# Fitting a nanobody to a helical surface of Killer protein

The site considered here on bacterial Killer protein poses a mixed chemical problem. Its helices and neighboring loops place acidic and basic side chains beside nonpolar ones, so a binder that shields the nonpolar surface from water risks burying charges as well. All structures and binding effects described here are inferred by computation rather than observed.

Target sequence: MSIRSFASKATETLFRTGRHKDFSGIAKVAVRKLDMLEAATVLQDLRSPPANHLEALKGDRAGQHSIRINDQFRICFIWGSSGPEQVEIVDYH

Starting nanobody (VHH): QLQLVESGGGLVQAGGSMRLSCAASRNVIDLWVGWHRQAPGKQRELVAKIIGSITKYADSVKGRFTISRDNTKNTVYLQMNSLKVEDTAVYYCAAFDDDLGKDYWGQGTQVTVSS

Predicted structure:
């Protein structure tokens, strides 16, 4: 399902153009993960590959999920009824 | 180590059909596997890719090309219908293991569409 909204302009720019200075070292992988998110039809599609480490978030991000880019970065999102919402790349270190 | 071997390319008339095969040396269900093409003087571009149950197509081939796979044969297919002269290119099978940071490419197969 198409991505409905982004929580950061940097993430949106990366997805639409393939490049952003804040993500230059992870751009290829991040775009491929964003492609998975956009193309997925149910949340469980994102459990493959297992290295996505699909996770329901807690605390300040309760109601969100994440998939892993690497040890430092994740993609956080709300799985909305019409598609992913509030999509952003987040530094977890 | 992953090896990819393309087959099925050749010469075809416009409006015709052709199927490309990409044989992988191991199971690739957990990798993005797909087809890229490069025409003379052009940049290499994505044609179609598949991971798990997820597929993505370039707009220029949507509705004409279908990517599929047979996991029992570790093979990914590209069915190309309603071929146009502008589809003429070298077609590469590629697989991307983003968790290992490794990209794998086949040798390429020529597809030539004549009018």
């Amino acid at each position: 399902m198409s991505i409905r909204s982004f929580a950061s302009k940097a993430t949106e720019t990366l997805f639409r153009t393939g490049r952003h200075k804040d993500f230059s070292g992870i751009a290829k992988v991040a775009v491929r993960k964003l492609d998975m998110l956009e193309a997925a039809t149910v949340l469980q599609d994102l459990r493959s590959p297992p290295a996505n480490h699909l996770e329901a978030l807690k605390g300040d991000r309760a109601g969100q999920h994440s998939i892993r880019i690497n040890d430092q970065f994740r993609i956080c999102f709300i799985w909305g009824s019409s598609g992913p919402e509030q999509v952003e790349i987040v530094d977890y270190h | 180590q992953l090896q990819l071997v393309e087959s099925g390319g050749g010469l075809v008339q416009a409006g015709g059909s052709m199927r490309l095969s990409c044989a992988a040396s191991r199971n690739v269900i957990d990798l993005w596997v797909g087809w890229h093409r490069q025409a003379p003087g052009k940049q290499r571009e994505l044609v179609a890719k598949i991971i798990g149950s997820i597929t993505k197509y370039a707009d220029s081939v949507k509705g004409r090309f279908t990517i599929s796979r047979d996991n029992t044969k570790n093979t990914v297919y590209l069915q190309m219908n309603s071929l146009k002269v502008e589809d003429t290119a070298v077609y590469y099978c590629a697989a991307f293991d983003d968790d290992l940071g490794k990209d794998y490419w086949g040798q390429g197969t020529q597809v030539t569409v004549s009018s």

Residues are numbered sequentially along each chain, not by an antibody scheme. Every edit is made in the binder, and each mutant is compared with the reference, the best design so far.

## CDR1 and CDR2 at the helical face

W32M replaces the binder's Trp32 in CDR1, whose contacts cannot be assigned because the starting design has no reliable placement on the target. When the edit is modeled, the complex is destabilized. The mutant cannot be placed reliably either, so contacts offer no explanation, and the starting design remains the reference.

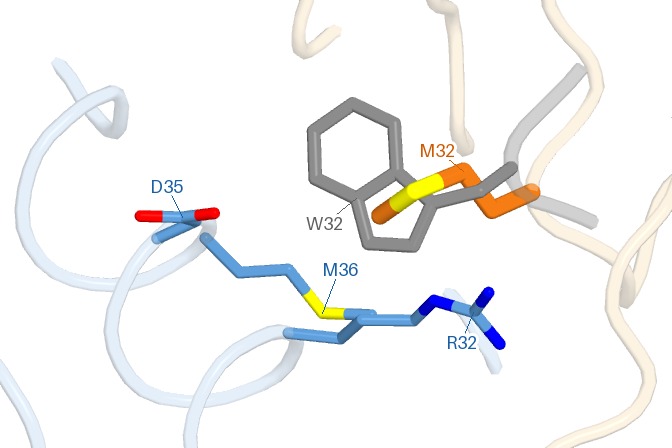
W32M is shown with target Arg32, Asp35 and Met36, with the old side chain in gray, the new one in orange and target residues in blue. Each close-up shows one of several predicted models, with close polar atoms joined by dashes; only those that persist from model to model count as bonds in the text.

I54L changes the binder's Ile54 in CDR2, which likewise has no assignable contacts. The resulting complex is likely far tighter, and this mutant becomes the reference. The binder now takes a defined position, with Leu54 against target Met36, Ala39 and Asp45. Moving the side chain's branch one carbon outward probably lets it fit this largely nonpolar patch.

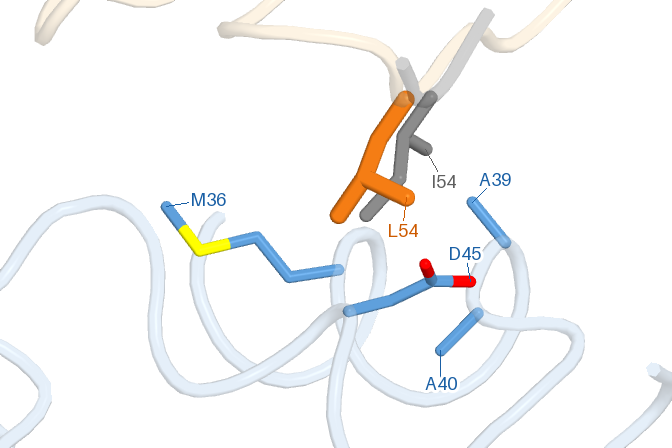
I54L is shown with target Met36, Ala39, Ala40 and Asp45.

I51L makes the same exchange at the binder's Ile51, which rests against target Met36 and Pro49. Predicted binding is greatly impaired. Leu51 keeps the methionine contact but loses the proline, suggesting that isoleucine's shape is suited to spanning both. The same substitution can thus have opposite effects at nearby positions.

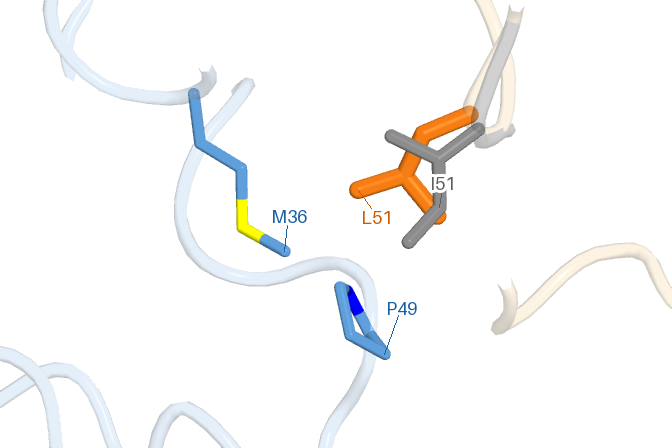
I51L is shown with target Met36 and Pro49.

T55I alters the binder's Thr55, which only grazes target Ala39. In the model, the stability of the complex is essentially unaffected, so threonine stays. Ile55 remains just as peripheral, and a new contact between binder Leu54 and target Ala40 brings no evident benefit.

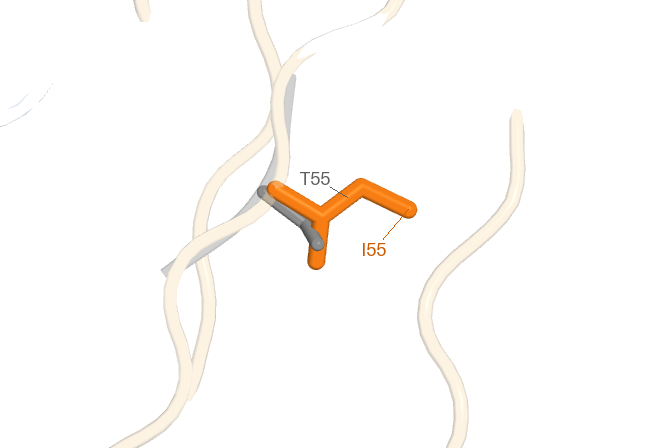
T55I is shown with no target residue close enough to be drawn.

K56S shortens the binder's Lys56, which lies against target Asp35 and forms a salt bridge with it. The complex is likely far looser than with the reference. The mutant has no dependable placement, plausibly because serine has neither the reach nor the charge to pair with the aspartate.

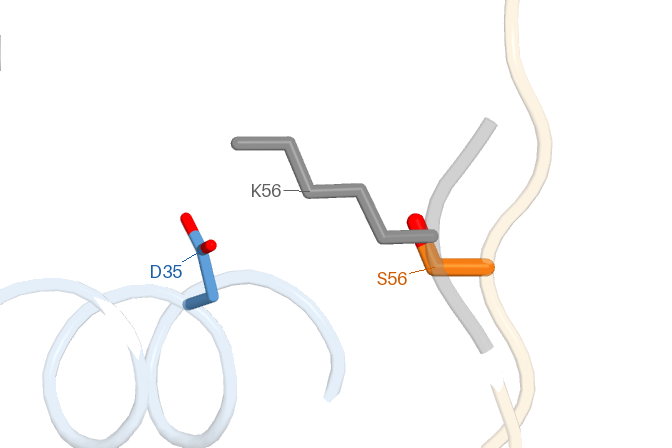
K56S is shown with target Asp35.

V33T exchanges a methyl group for a hydroxyl at the binder's Val33, a CDR1 residue with no persistent target contact. Predicted binding is improved, and the reference now carries I54L+V33T. Thr33 makes no lasting contact either, so the contacts do not explain the gain, although an indirect effect on the loop is possible.

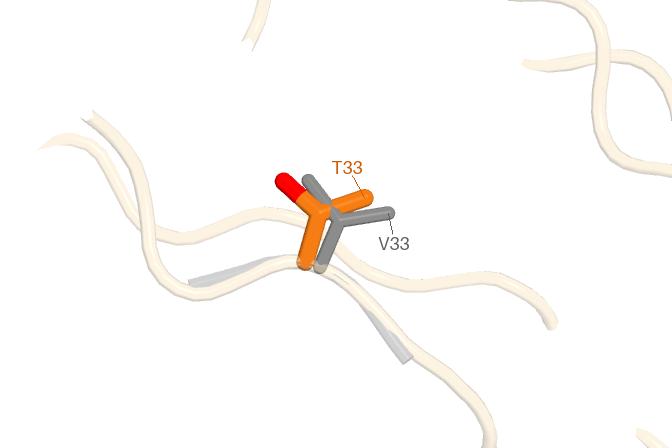
V33T is shown with no target residue within drawing range.

## Around the target's charged side chains

F96Q replaces the binder's Phe96 in CDR3, whose ring lies against target Arg32. When this edit is modeled, the complex is destabilized. Gln96 still touches the arginine and adds a hydrogen bond to it. That bond apparently fails to compensate for the aromatic ring, which offers a broad face that can interact favorably with a cation.

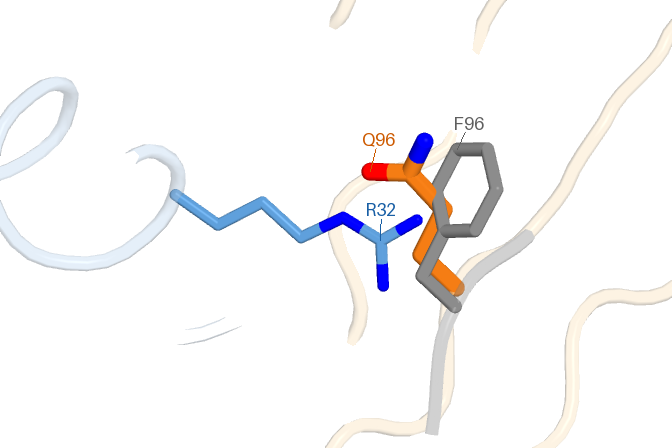
F96Q is shown with target Arg32.

D98R reverses the charge of the binder's Asp98, which contacts target Val29 and Arg32 and forms a salt bridge with the latter. The complex is likely much looser than with the reference. The binder adopts a different pose, in which Arg98 hydrogen-bonds to the backbone of target Phe15, contacts target Arg16, Thr17 and Val31, and pairs with target Asp35. Repulsion from target Arg32 probably disfavors the original arrangement, and the new contacts do not make up for it.

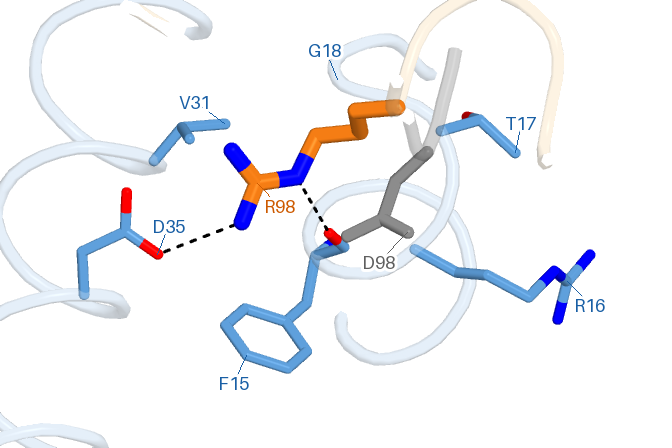
D98R is shown with target Phe15, Arg16, Thr17, Val31 and Asp35, with the old binder laid onto the new pose.

K49H changes the binder's Lys49 in CDR2, another residue that touches target Asp35 and forms a salt bridge with it. Computed binding is severely impaired. His49 holds no steady contact with the target, presumably because histidine is shorter and mostly uncharged at neutral pH.

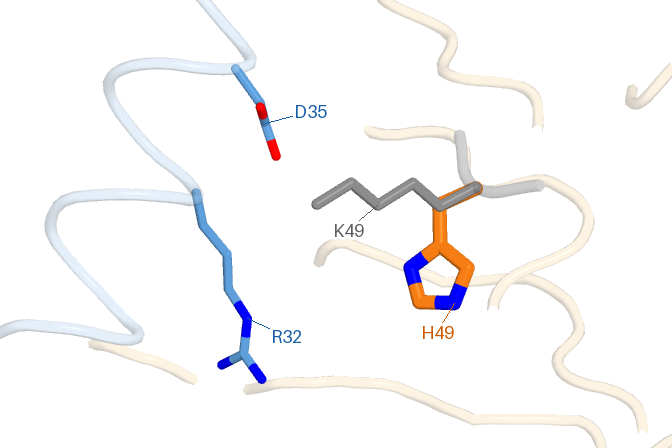
K49H is shown with target Arg32 and Asp35.

F96D puts a carboxylate in place of the binder's Phe96 ring, which adjoins target Arg32. The modeled complex is strongly destabilized. Asp96 nevertheless contacts the arginine and forms a salt bridge with it, while binder Asp103 gains another with target Lys28. Losing the ring and stripping water from a charge in an already acidic loop may cost more than these pairs return.

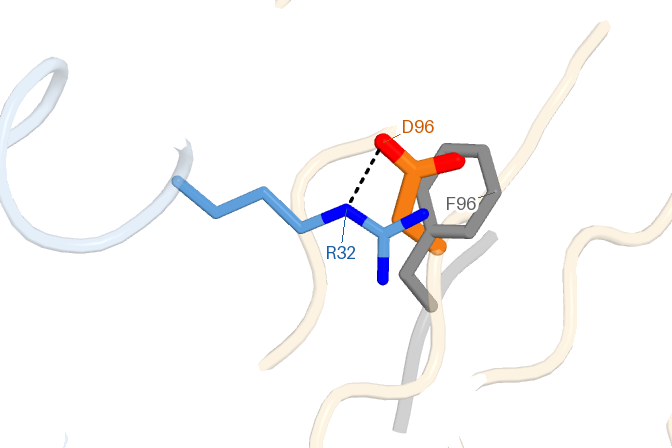
F96D is shown with target Arg32.

D99E adds a methylene group to the binder's Asp99, which only brushes target Ala51 and Arg68. The complex is likely tighter, and the edit joins I54L+V33T in the reference. Glu99 settles against the alanine and forms a salt bridge with the arginine. Since the charge is unchanged, the gain probably comes from reach.

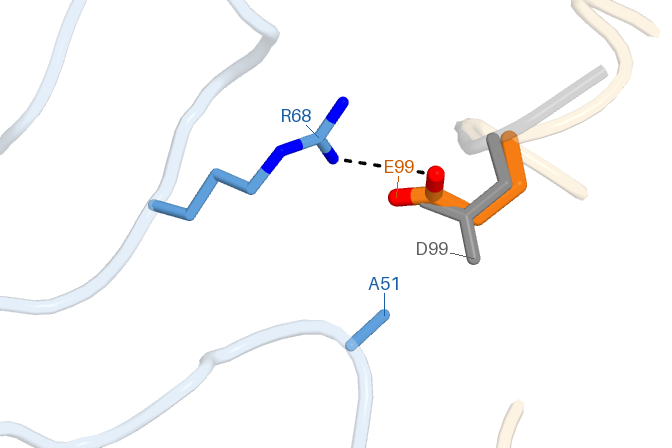
D99E is shown with target Ala51 and Arg68.

S53N enlarges the binder's Ser53 in CDR2, which makes marginal contact with target Asp45. Predicted binding is preserved, and the reference keeps serine. Asn53 has no persistent partner on the target, suggesting that the original contact contributes little.

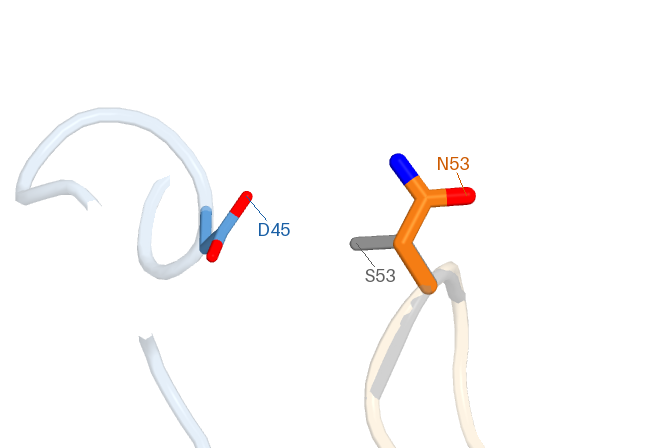
S53N is shown with target Asp45.

F96Y adds a hydroxyl to the binder's Phe96, the ring beside target Arg32. When it is modeled, the complex is about as stable as before, and phenylalanine is retained. Tyr96 rests on the same arginine. Taken with the glutamine and aspartate mutants, this points to the aromatic ring as the useful feature.

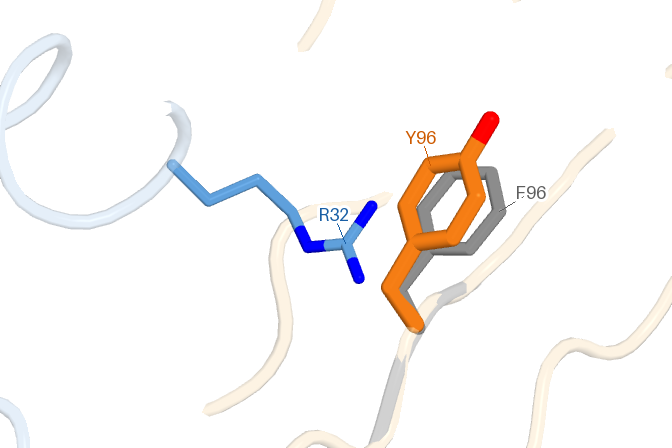
F96Y is shown with target Arg32.

## The rim and center of the contact surface

D30G removes the side chain of the binder's Asp30 in CDR1, which sits against target Pro49. The complex is likely far looser than with the reference. Gly30 scarcely reaches the proline. Both the lost packing and glycine's greater backbone freedom may contribute, and this mutant cannot separate them.

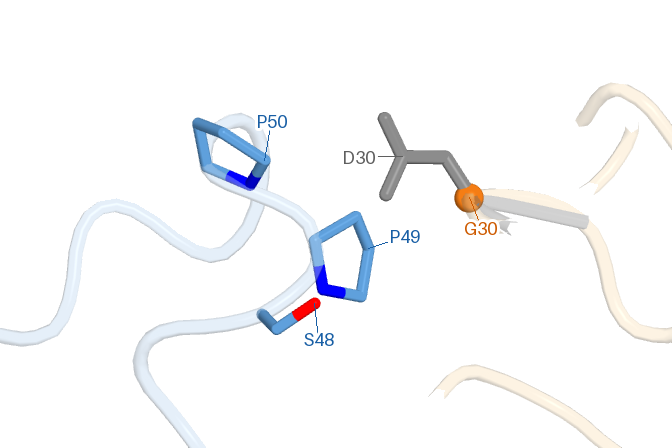
D30G is shown with target Ser48, Pro49 and Pro50.

D103T neutralizes the binder's Asp103 in CDR3, which lightly touches target Arg32. Binding is predicted to be greatly impaired. Thr103 has no steady target contact, but losing so faint a touch hardly explains the size of the effect. The aspartate may attract the arginine at a distance or help shape the loop.

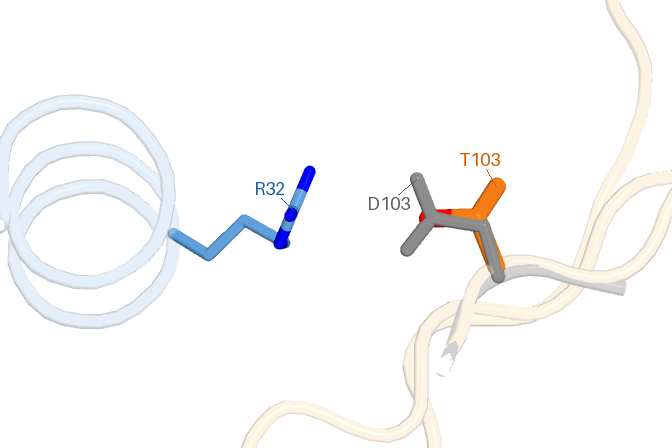
D103T is shown with target Arg32.

W32Y changes the binder's Trp32, which in the current reference lies across target Arg32, Asp35 and Met36 and hydrogen-bonds to the backbone of that arginine. On modeling, the complex is strongly destabilized. The mutant has no reliable placement. Tyrosine, like methionine earlier, probably cannot reproduce the indole's combination of a broad surface and a well-positioned hydrogen-bond donor.

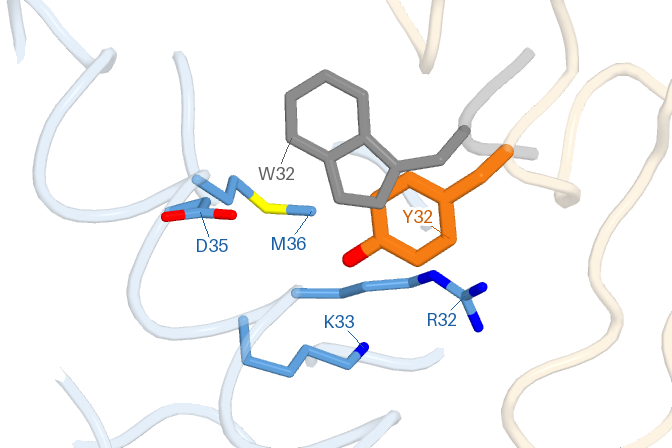
W32Y is shown with target Arg32, Lys33, Asp35 and Met36.

I51W introduces an indole at the binder's Ile51, which spans target Met36 and Pro49. The complex is likely much looser than with the reference. Trp51 keeps both contacts and adds target Ala39, but other interactions shift. Binder Asp30 moves from target Pro49 to Pro50, and binder Asp98 gains packing and a salt bridge with target Lys33. Meanwhile, binder Trp32 loses its hydrogen bond to the target backbone and its contact with target Asp35. The added bulk seems to disturb interactions worth more than those it creates.

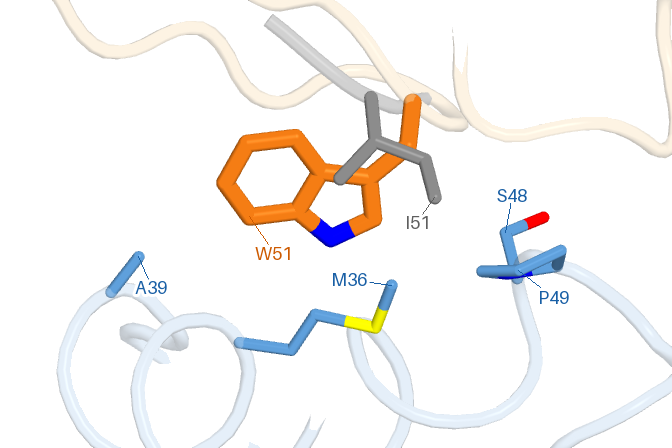
I51W is shown with target Met36, Ala39, Ser48 and Pro49.

## The assembled interface

The best design overall is V33T+I54L+D99E. It is predicted to bind far better than the starting nanobody, and its interface is modeled with confidence.

Final sequence: QLQLVESGGGLVQAGGSMRLSCAASRNVIDLWTGWHRQAPGKQRELVAKIIGSLTKYADSVKGRFTISRDNTKNTVYLQMNSLKVEDTAVYYCAAFDDELGKDYWGQGTQVTVSS

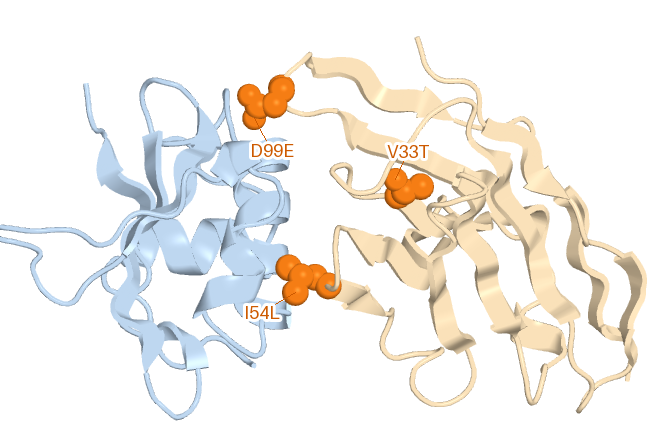
The final complex is shown with the target in pale blue, the binder in pale orange and the side chains changed by V33T+I54L+D99E as orange spheres.

The predictions favor a closely fitted nonpolar center around target Met36, built from the binder's Trp32, Ile51 and Leu54. Complementary charges surround it: binder Lys49 and Lys56 pair with target Asp35, binder Asp98 with target Arg32, and binder Glu99 with target Arg68. They also favor an aromatic ring, phenylalanine or tyrosine, at binder position 96, and aspartate over glycine at binder position 30, beside target Pro49. Binder Thr33 and Asp103 are preferred for reasons the contacts leave open, while binder positions 53 and 55 tolerate the substitutions tried.

The same predictions argue against removing or reversing the paired charges, shrinking the binder's Trp32, reshaping or enlarging its Ile51, and trading the ring at its position 96 for a polar contact. On this surface, an added hydrogen bond or salt bridge appears to help only when the existing packing survives.